# Editing a nanobody against a Mesorhizobium integrase

Target, an integrase from an unclassified Mesorhizobium (possibly a single domain): MSKRDRELITELKAVLISQQYSPVVIRNYCAYAQEFLDCLAQRKILVADVTKARVERYLCDAIALFRRHRGRRPGPRWQQIPCAGIHALLRLVQGQWPPAPKATCAADALRFTICDEYETWLREERGFARPSIDAFLSEARHFLAWQLERCGANDLRIWASATSTGIWTCVR

Starting nanobody: EVKLVESGGGLVQPGGSLRLSCAASGSLASINIVGWYRQTPGKQRDLVADISSSGSTEYGDSVKGRFTISRDNTKNTVYLQMNSLKPEDTAVYYCYGLRYGRGAYWGQGTQVTVSS

Computed backbone of the complex, before any changes:
Amino acid sequence: MSKRDRELITELKAVLISQQYSPVVIRNYCAYAQEFLDCLAQRKILVADVTKARVERYLCDAIALFRRHRGRRPGPRWQQIPCAGIHALLRLVQGQWPPAPKATCAADALRFTICDEYETWLREERGFARPSIDAFLSEARHFLAWQLERCGANDLRIWASATSTGIWTCVR
Amino acid sequence: EVKLVESGGGLVQPGGSLRLSCAASGSLASINIVGWYRQTPGKQRDLVADISSSGSTEYGDSVKGRFTISRDNTKNTVYLQMNSLKPEDTAVYYCYGLRYGRGAYWGQGTQVTVSS
């Protein structure tokens, strides 16, 4: 591990402490961030050059390795902590993670708006701490992607109606 | 926004020396890590040297002892002194900066050719 990777993990730990994460969560996020940095170093990929596709590929490879070792696929929660640790590292380096995607259609723009409104509601009306807000947003993004895949782009008004009628009380 | 511009590349004989400069258009003091990578055609880029805002340096194994990186925040410039140059040092040298919260900045590259 390079001096720069050690410094980056030290900075990540400091940032997570300032954001009031628990000691156990901080240790786990830093451990998974370190594993990701080791993988990048082996492939000579700079952490600042990491794309969304690279992270998705890394997580897919981790699932495949889990299957070979355990003989079964991991449960749905298995990816949440490694993903959160990697995202925290990438936010530290790049400022924003995931990168703000450009809306390519009305469905994308609506999904981004729904997630922004949900975040605001979680913070201002429910008063959740940042780590909880990040977890809820991750779940919401997965749900909206699932609904869009199932219902298609033509169901934008259905999603807009669901968010304006307080779908968030059901997500508690 | 910070822009990085390299200069000082060129053709030199084996055993010779070159000094590369990387001028930053913004405040170099705001960049957490700055340094140099090099790339030959068909290969991945390799770390040559970097220096942190605290002055801590790191060198690639193949250049350690021959190259020296230094940083002058008052002139917004990073220097790479390359001594005892070898043909395998031939590459395009890129200045690189990492600013936490803003990502990476790359120069356009300068060619260094070591040939008899």
């Amino acid at each position: 591990m390079s001096k720069r990777d050690r410094e980056l993990i030290t900075e990540l730990k400091a940032v997570l402490i300032s954001q009031q994460y628990s000691p156990v969560v901080i240790r786990n996020y830093c451990a998974y961030a370190q594993e990701f940095l080791d993988c990048l170093a082996q492939r000579k990929i700079l952490v600042a050059d990491v794309t969304k596709a690279r992270v998705e590929r890394y997580l897919c490879d981790a699932i495949a390795l889990f299957r070979r070792h355990r003989g079964r696929r991991p449960g749905p929660r298995w990816q949440q902590i490694p993903c959160a640790g990697i995202h925290a590292l990438l936010r530290l380096v790049q400022g924003q993670w995931p990168p703000a995607p450009k809306a390519t259609c009305a469905a994308d723009a609506l999904r981004f708006t729904i997630c922004d409104e949900y975040e605001t509601w979680l913070r201002e009306e429910r008063g959740f701490a940042r780590p909880s807000i990040d977890a809820f947003l991750s779940e919401a993004r997965h749900f909206l992607a699932w609904q869009l895949e199932r219902c298609g782009a033509n169901d934008l008004r259905i999603w807009a109606s669901a968010t304006s009628t307080g779908i968030w009380t059901c997500v508690r | 926004e910070v822009k990085l511009v390299e200069s000082g590349g060129g053709l030199v004989q084996p055993g010779g020396s070159l000094r590369l400069s990387c001028a930053a258009s913004g405040s170099l003091a705001s960049i957490n890590i700055v340094g140099w990578y090099r790339q030959t055609p068909g290969k991945q880029r390799d770390l040559v040297a970097d220096i942190s805002s605290s002055g801590s340096t790191e060198y690639g194994d193949s250049v350690k002892g021959r190259f020296t990186i230094s940083r002058d925040n008052t002139k917004n410039t990073v220097y790479l002194q390359m001594n005892s140059l070898k043909p395998e040092d031939t590459a395009v040298y890129y200045c690189y900066g990492l600013r936490y919260g803003r990502g990476a900045y790359w120069g356009q590259g300068t060619q260094v050719t070591v040939s008899s």

The starting design sat against a largely helical site. Its CDR1 and CDR2 gathered around target Lys3 and Arg4, while CDR3 reached target Leu8, Glu11, Leu92 and Val93. The framework met the target around Lys44, Leu46 and Asp49. Numbering runs sequentially along each chain and follows no antibody scheme.

All structures and changes in binding described here were computed, not measured. Each mutant was made from the current lead, the best design up to that point, and compared with it.

## 1. S56E + E58V

In CDR2, Ser56 hydrogen-bonded to target Arg4 through both side chain and backbone, while Glu58 only grazed target Ser2, Lys3 and Arg4. Predicted affinity was essentially unchanged, and the starting design stayed.

Glu56 formed a salt bridge with target Lys3, and Val58 rested against Arg4. However, Glu56 also approached the like-charged target Glu7, and hydrogen bonds from the Ser56 side chain and Thr57 backbone disappeared. Gains and losses may have cancelled.

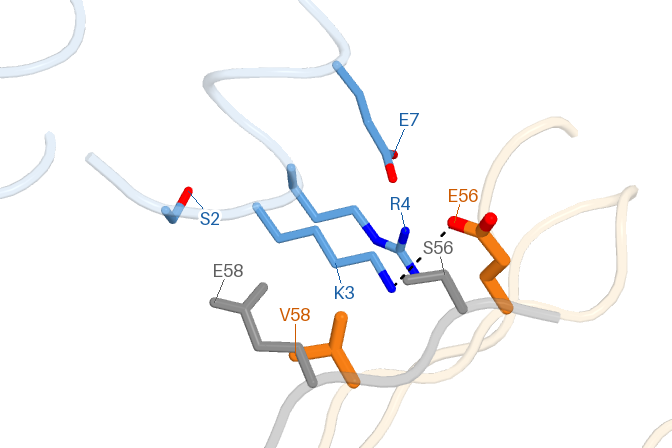
S56E + E58V near target Ser2, Lys3, Arg4 and Glu7, with old side chains gray, new ones orange and target residues blue. Here and below, any dashes link polar atoms that lie close in one sampled model; the text counts only contacts that most of the models share.

## 2. S56F

Here Ser56, the hydrogen-bond partner of target Arg4, became a phenylalanine. The mutant was predicted to bind far worse and was dropped. No reliable pose emerged, but a bulky ring probably suits this charged patch poorly.

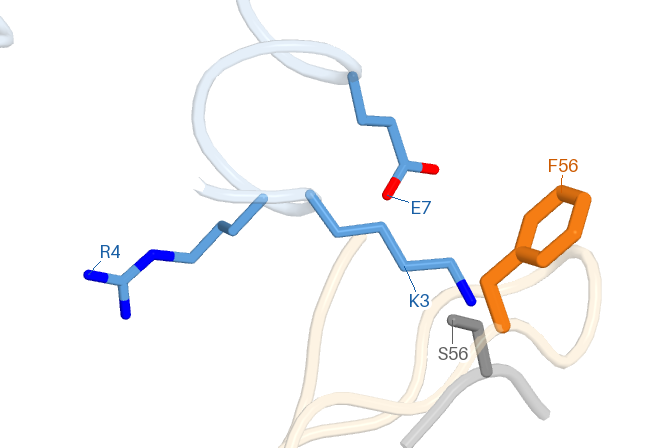
S56F beside target Lys3, Arg4 and Glu7.

## 3. Y96F

Tyr96, at the base of CDR3, had no consistent contact with the target. Removing its hydroxyl was predicted to destabilize the complex greatly, so tyrosine stayed. The binder could not be placed with confidence, and the contacts offer no explanation.

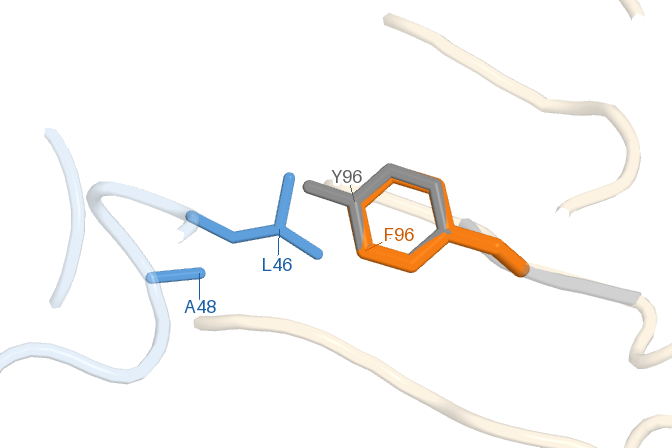
Y96F laid onto the earlier design's pose, near target Leu46 and Ala48.

## 4. E58Q

Glu58, which skimmed target Ser2, Lys3 and Arg4, was swapped for its neutral amide. Predicted affinity increased, and this mutant became the current lead.

Gln58 settled against target Arg4. Losing an acid beside basic residues might seem costly, but the glutamate had formed no salt bridge, and a neutral group may be easier to shield from water.

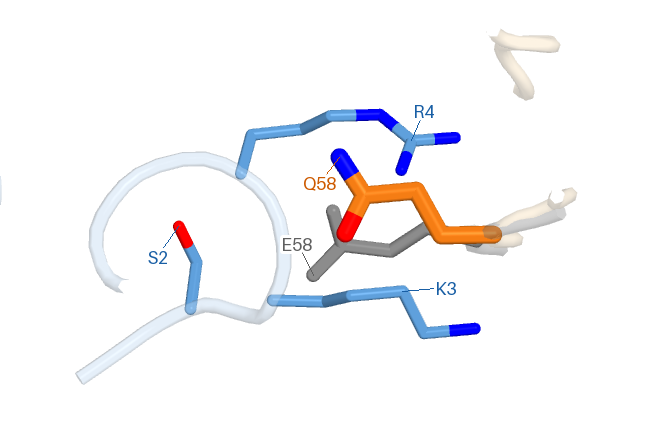
E58Q beside target Ser2, Lys3 and Arg4.

## 5. G101T + A104L

In CDR3, Gly101 made backbone-to-backbone hydrogen bonds with target Leu92 and Val93, and Ala104 brushed target Ala48. The pair was expected to reduce affinity sharply and was discarded.

The model found no dependable pose. Either larger side chain could have disturbed the loop, and their effects cannot be separated.

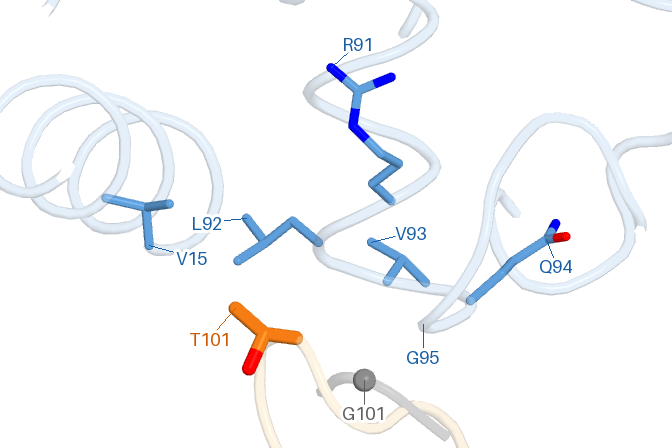
G101T near target Val15 and the stretch from Arg91 to Gly95.

## 6. L28I

Leu28 in CDR1, which had no lasting target contact, became its isomer. The score was about level, and the current lead stood. Ile28 also stayed clear of the target, which probably explains the indifference.

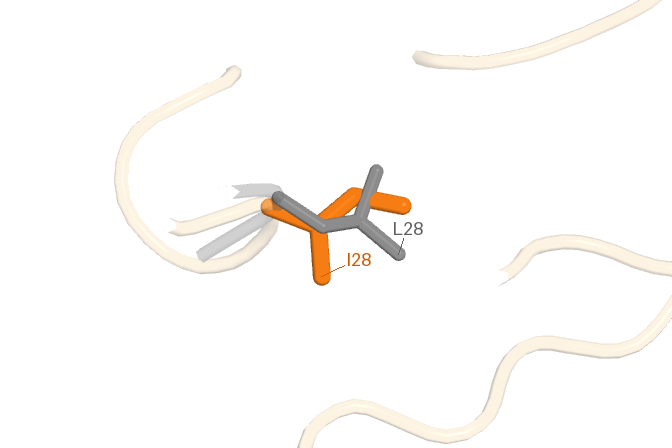
L28I, with no target residue close enough to draw.

## 7. D50R + S56G

Both CDR2 residues held target Arg4, Asp50 through packing and a salt bridge, Ser56 through hydrogen bonds. This mutant was far inferior by the score and was set aside.

Its pose was uncertain. Placing a positive charge opposite target Arg4 is an obvious suspect, though losing the serine side chain may also have mattered.

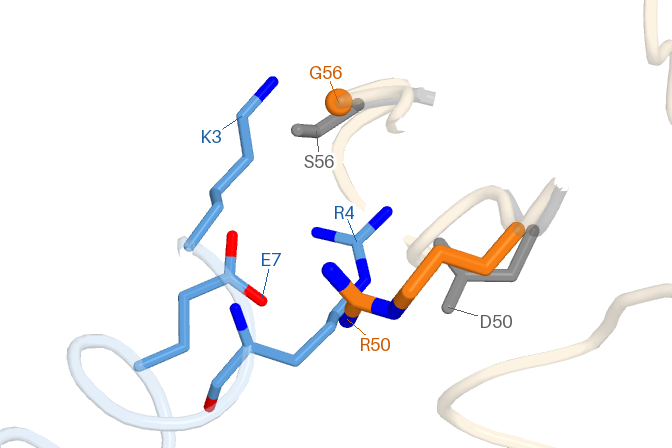
D50R + S56G laid onto the earlier design's pose, near target Lys3, Arg4 and Glu7.

## 8. Q58I

Gln58, lying against target Arg4, became a hydrophobic isoleucine. Predicted binding hardly moved, so glutamine remained.

Ile58 leaned on the same arginine, and binder Ser56 gained a hydrogen bond to target Lys3. The amide at position 58 therefore seemed dispensable.

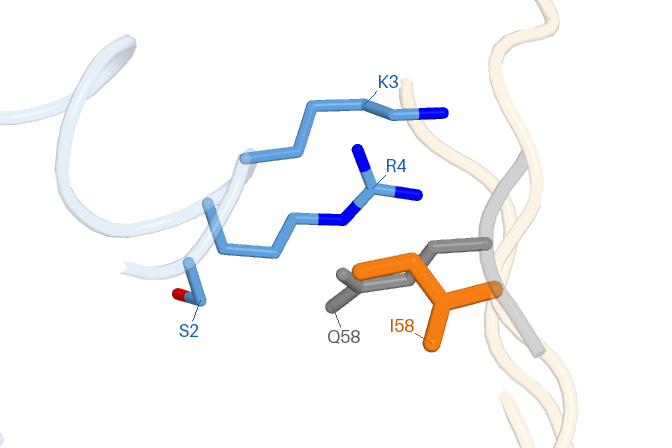
Q58I beside target Ser2, Lys3 and Arg4.

## 9. S56I + R102F

Ser56 was hydrogen-bonded to target Arg4, while Arg102 in CDR3 lightly touched target Val93, Gln94 and Gly95. Predicted affinity decreased, and neither edit was kept.

Ile56 contacted target Lys3 and Glu7 but retained only the backbone bond to Arg4, and Phe102 stayed peripheral. Binder Asp50 and Gln58 lost their packing against Arg4, and Thr57 lost its bond to Lys3. A loosened CDR2 could explain the result, although R102F may have contributed.

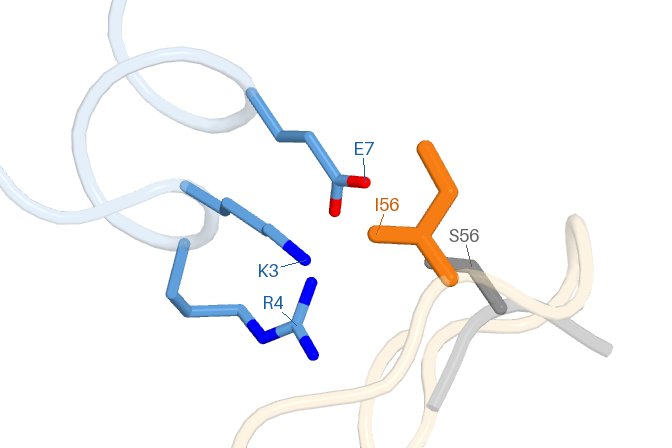
S56I beside target Lys3, Arg4 and Glu7.

## 10. S56R

Arginine replaced Ser56, the small polar residue bonded to target Arg4. The edit was predicted to destabilize the complex severely and went no further. With no trustworthy pose, one can only infer that a long cation was unwelcome beside target Lys3 and Arg4.

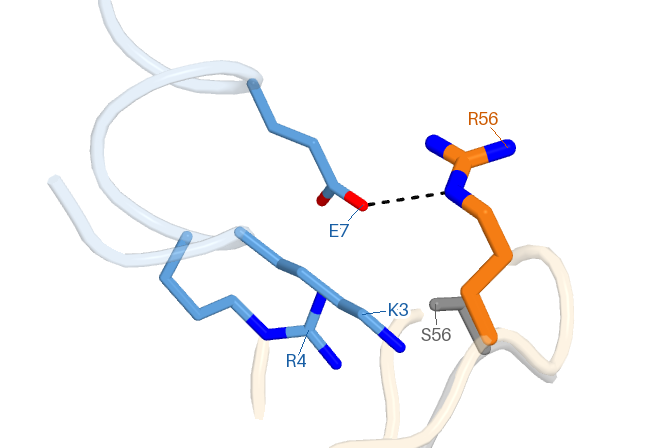
S56R beside target Lys3, Arg4 and Glu7.

## 11. Q58N + G101W

Gln58 rested on target Arg4, and Gly101 bonded to the backbone of target Leu92 and Val93. Together the edits were expected to enhance affinity, and both entered the current lead.

Trp101 lay across target Val15, Arg91 and Leu92, keeping the backbone bond to Leu92 but not to Val93. Asn58 only grazed Arg4, and a contact that binder Tyr96 had by then made with target Leu46 vanished. Covering hydrophobic surface with the indole is a plausible reason, but neither edit was tested alone.

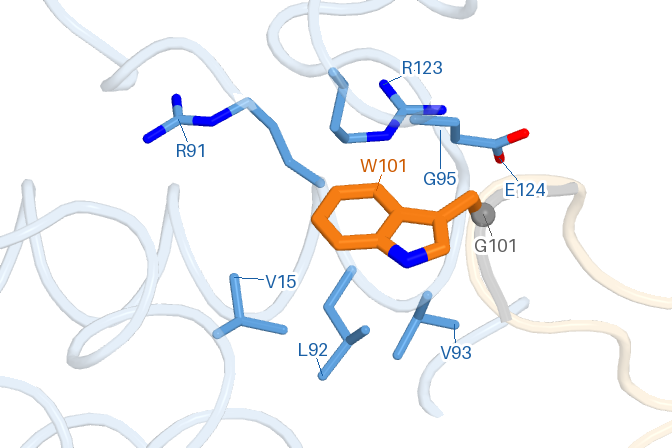
G101W with the old binder laid onto the new pose, near target Val15, Arg91, Leu92, Val93 and Gly95.

## 12. I33L + Y100W

Ile33 in CDR1 pressed against target Arg4, and Tyr100 in CDR3 against target Leu8, Glu11 and Leu92. The mutant was predicted to bind much worse and was rejected.

No convincing pose was found. Both edits reshaped side chains already in close contact, so either might have spoiled the fit.

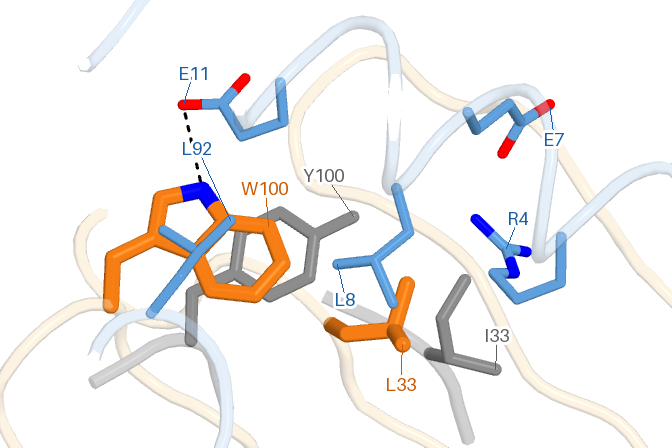
I33L + Y100W among target Arg4, Glu7, Leu8, Glu11 and Leu92.

## 13. S52N + R99K

Ser52 in CDR2 made only glancing contact with target Arg4, as did Arg99 in CDR3 with target Val93. The edits were predicted to stabilize the complex, making this the current lead.

Asn52 lay against Arg4 and hydrogen-bonded to target Glu7, while Lys99 remained marginal. Binder Ser56 lost its side-chain bond to Arg4, and binder Gln44 its packing with target Lys44. The longer polar reach of asparagine may explain the gain, though it was not isolated from R99K.

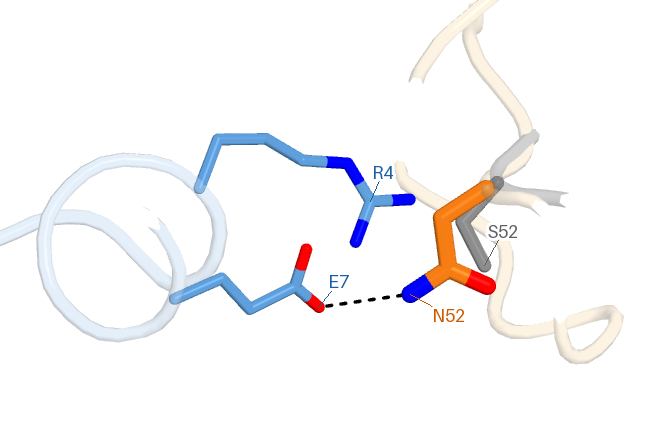
S52N beside target Arg4 and Glu7.

## 14. R102T + G103M

Arg102 skirted target residues 93 to 95, and Gly103 made a backbone hydrogen bond with target Val93. Predicted affinity fell steeply, and the current lead was retained.

The binder had no well-defined placement. Methionine may have hindered the close approach that glycine allowed, but the threonine could share responsibility.

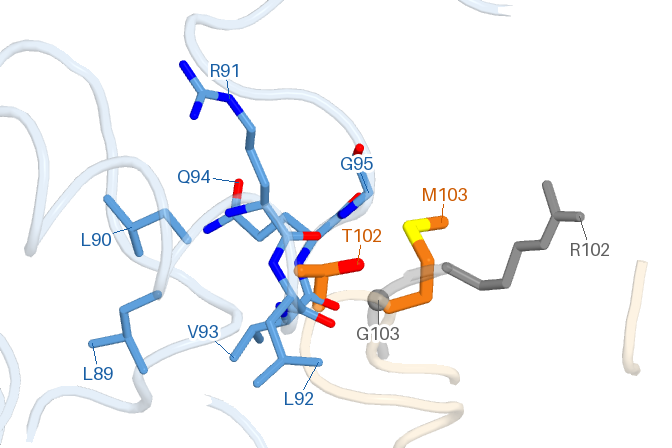
R102T + G103M laid onto the earlier design's pose, along target Leu89 to Gly95.

## 15. Y100F

Tyr100, nestled against target Leu8, Glu11 and Leu92, lost only its hydroxyl. The result was far inferior by the score, and tyrosine was kept.

Phe100 touched the same residues, so the contacts do not explain the drop. The hydroxyl may suit the polar surroundings of target Glu11, although no hydrogen bond was identified.

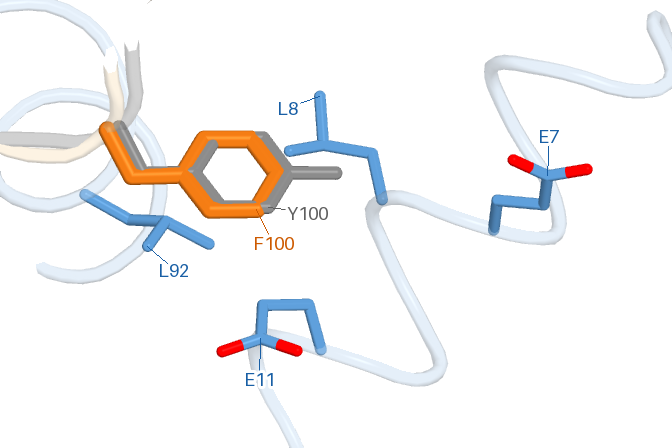
Y100F beside target Glu7, Leu8, Glu11 and Leu92.

## 16. Y100F + G103D

This mutant changed both Tyr100, against target Leu8, Glu11 and Leu92, and Gly103, bonded to the target Val93 backbone. It was expected to reduce affinity greatly and was not adopted.

The binder took a different pose, with Phe100 against target Ala31, Tyr32 and Glu35, and Asp103 salt-bridged to target Arg70. These contacts apparently did not make up for the original ones. Y100F had already fared badly alone, so the role of G103D is unclear.

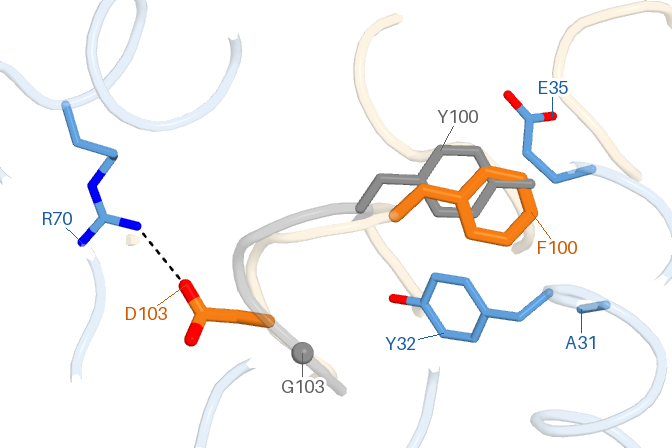
Y100F + G103D with the old binder laid onto the new pose, near target Ala31, Tyr32, Glu35 and Arg70.

## The final design and what the target wants

The best design was mutant 13, carrying S52N + E58N + R99K + G101W relative to the start. It was predicted to bind far better than the starting nanobody, with a confidently modelled interface.

Final sequence: EVKLVESGGGLVQPGGSLRLSCAASGSLASINIVGWYRQTPGKQRDLVADINSSGSTNYGDSVKGRFTISRDNTKNTVYLQMNSLKPEDTAVYYCYGLKYWRGAYWGQGTQVTVSS

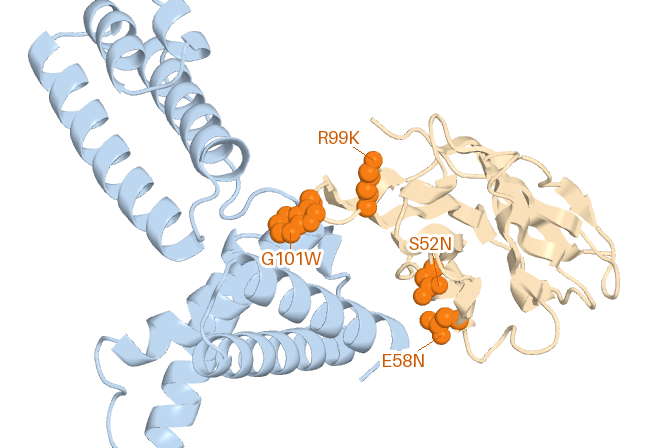
The final complex, with the target pale blue, the binder pale orange and side chains that differ from the start as orange spheres.

Around target Lys3, Arg4 and Glu7, the predictions favor a compact, mostly polar binder surface: Ile33 for packing, acidic Asp50 for the salt bridge, an amide at 52, a small serine at 56 and the Thr57 backbone. Position 58 tolerated varied uncharged side chains.

In CDR3 they favor tyrosine at 100 against target Leu8, Glu11 and Leu92, a large aromatic at 101 over Val15, Arg91 and Leu92, and glycine at 103 beside the Val93 backbone. Framework Tyr37 and Trp106 supply aromatic contact with target Leu46.

The predictions argue most clearly against phenylalanine or arginine at binder position 56, and against removing the hydroxyl of Tyr96 or Tyr100. Reversing the charge at 50 and enlarging Gly103 also look risky, though, like Asn52 and Trp101, those edits were tested only alongside others.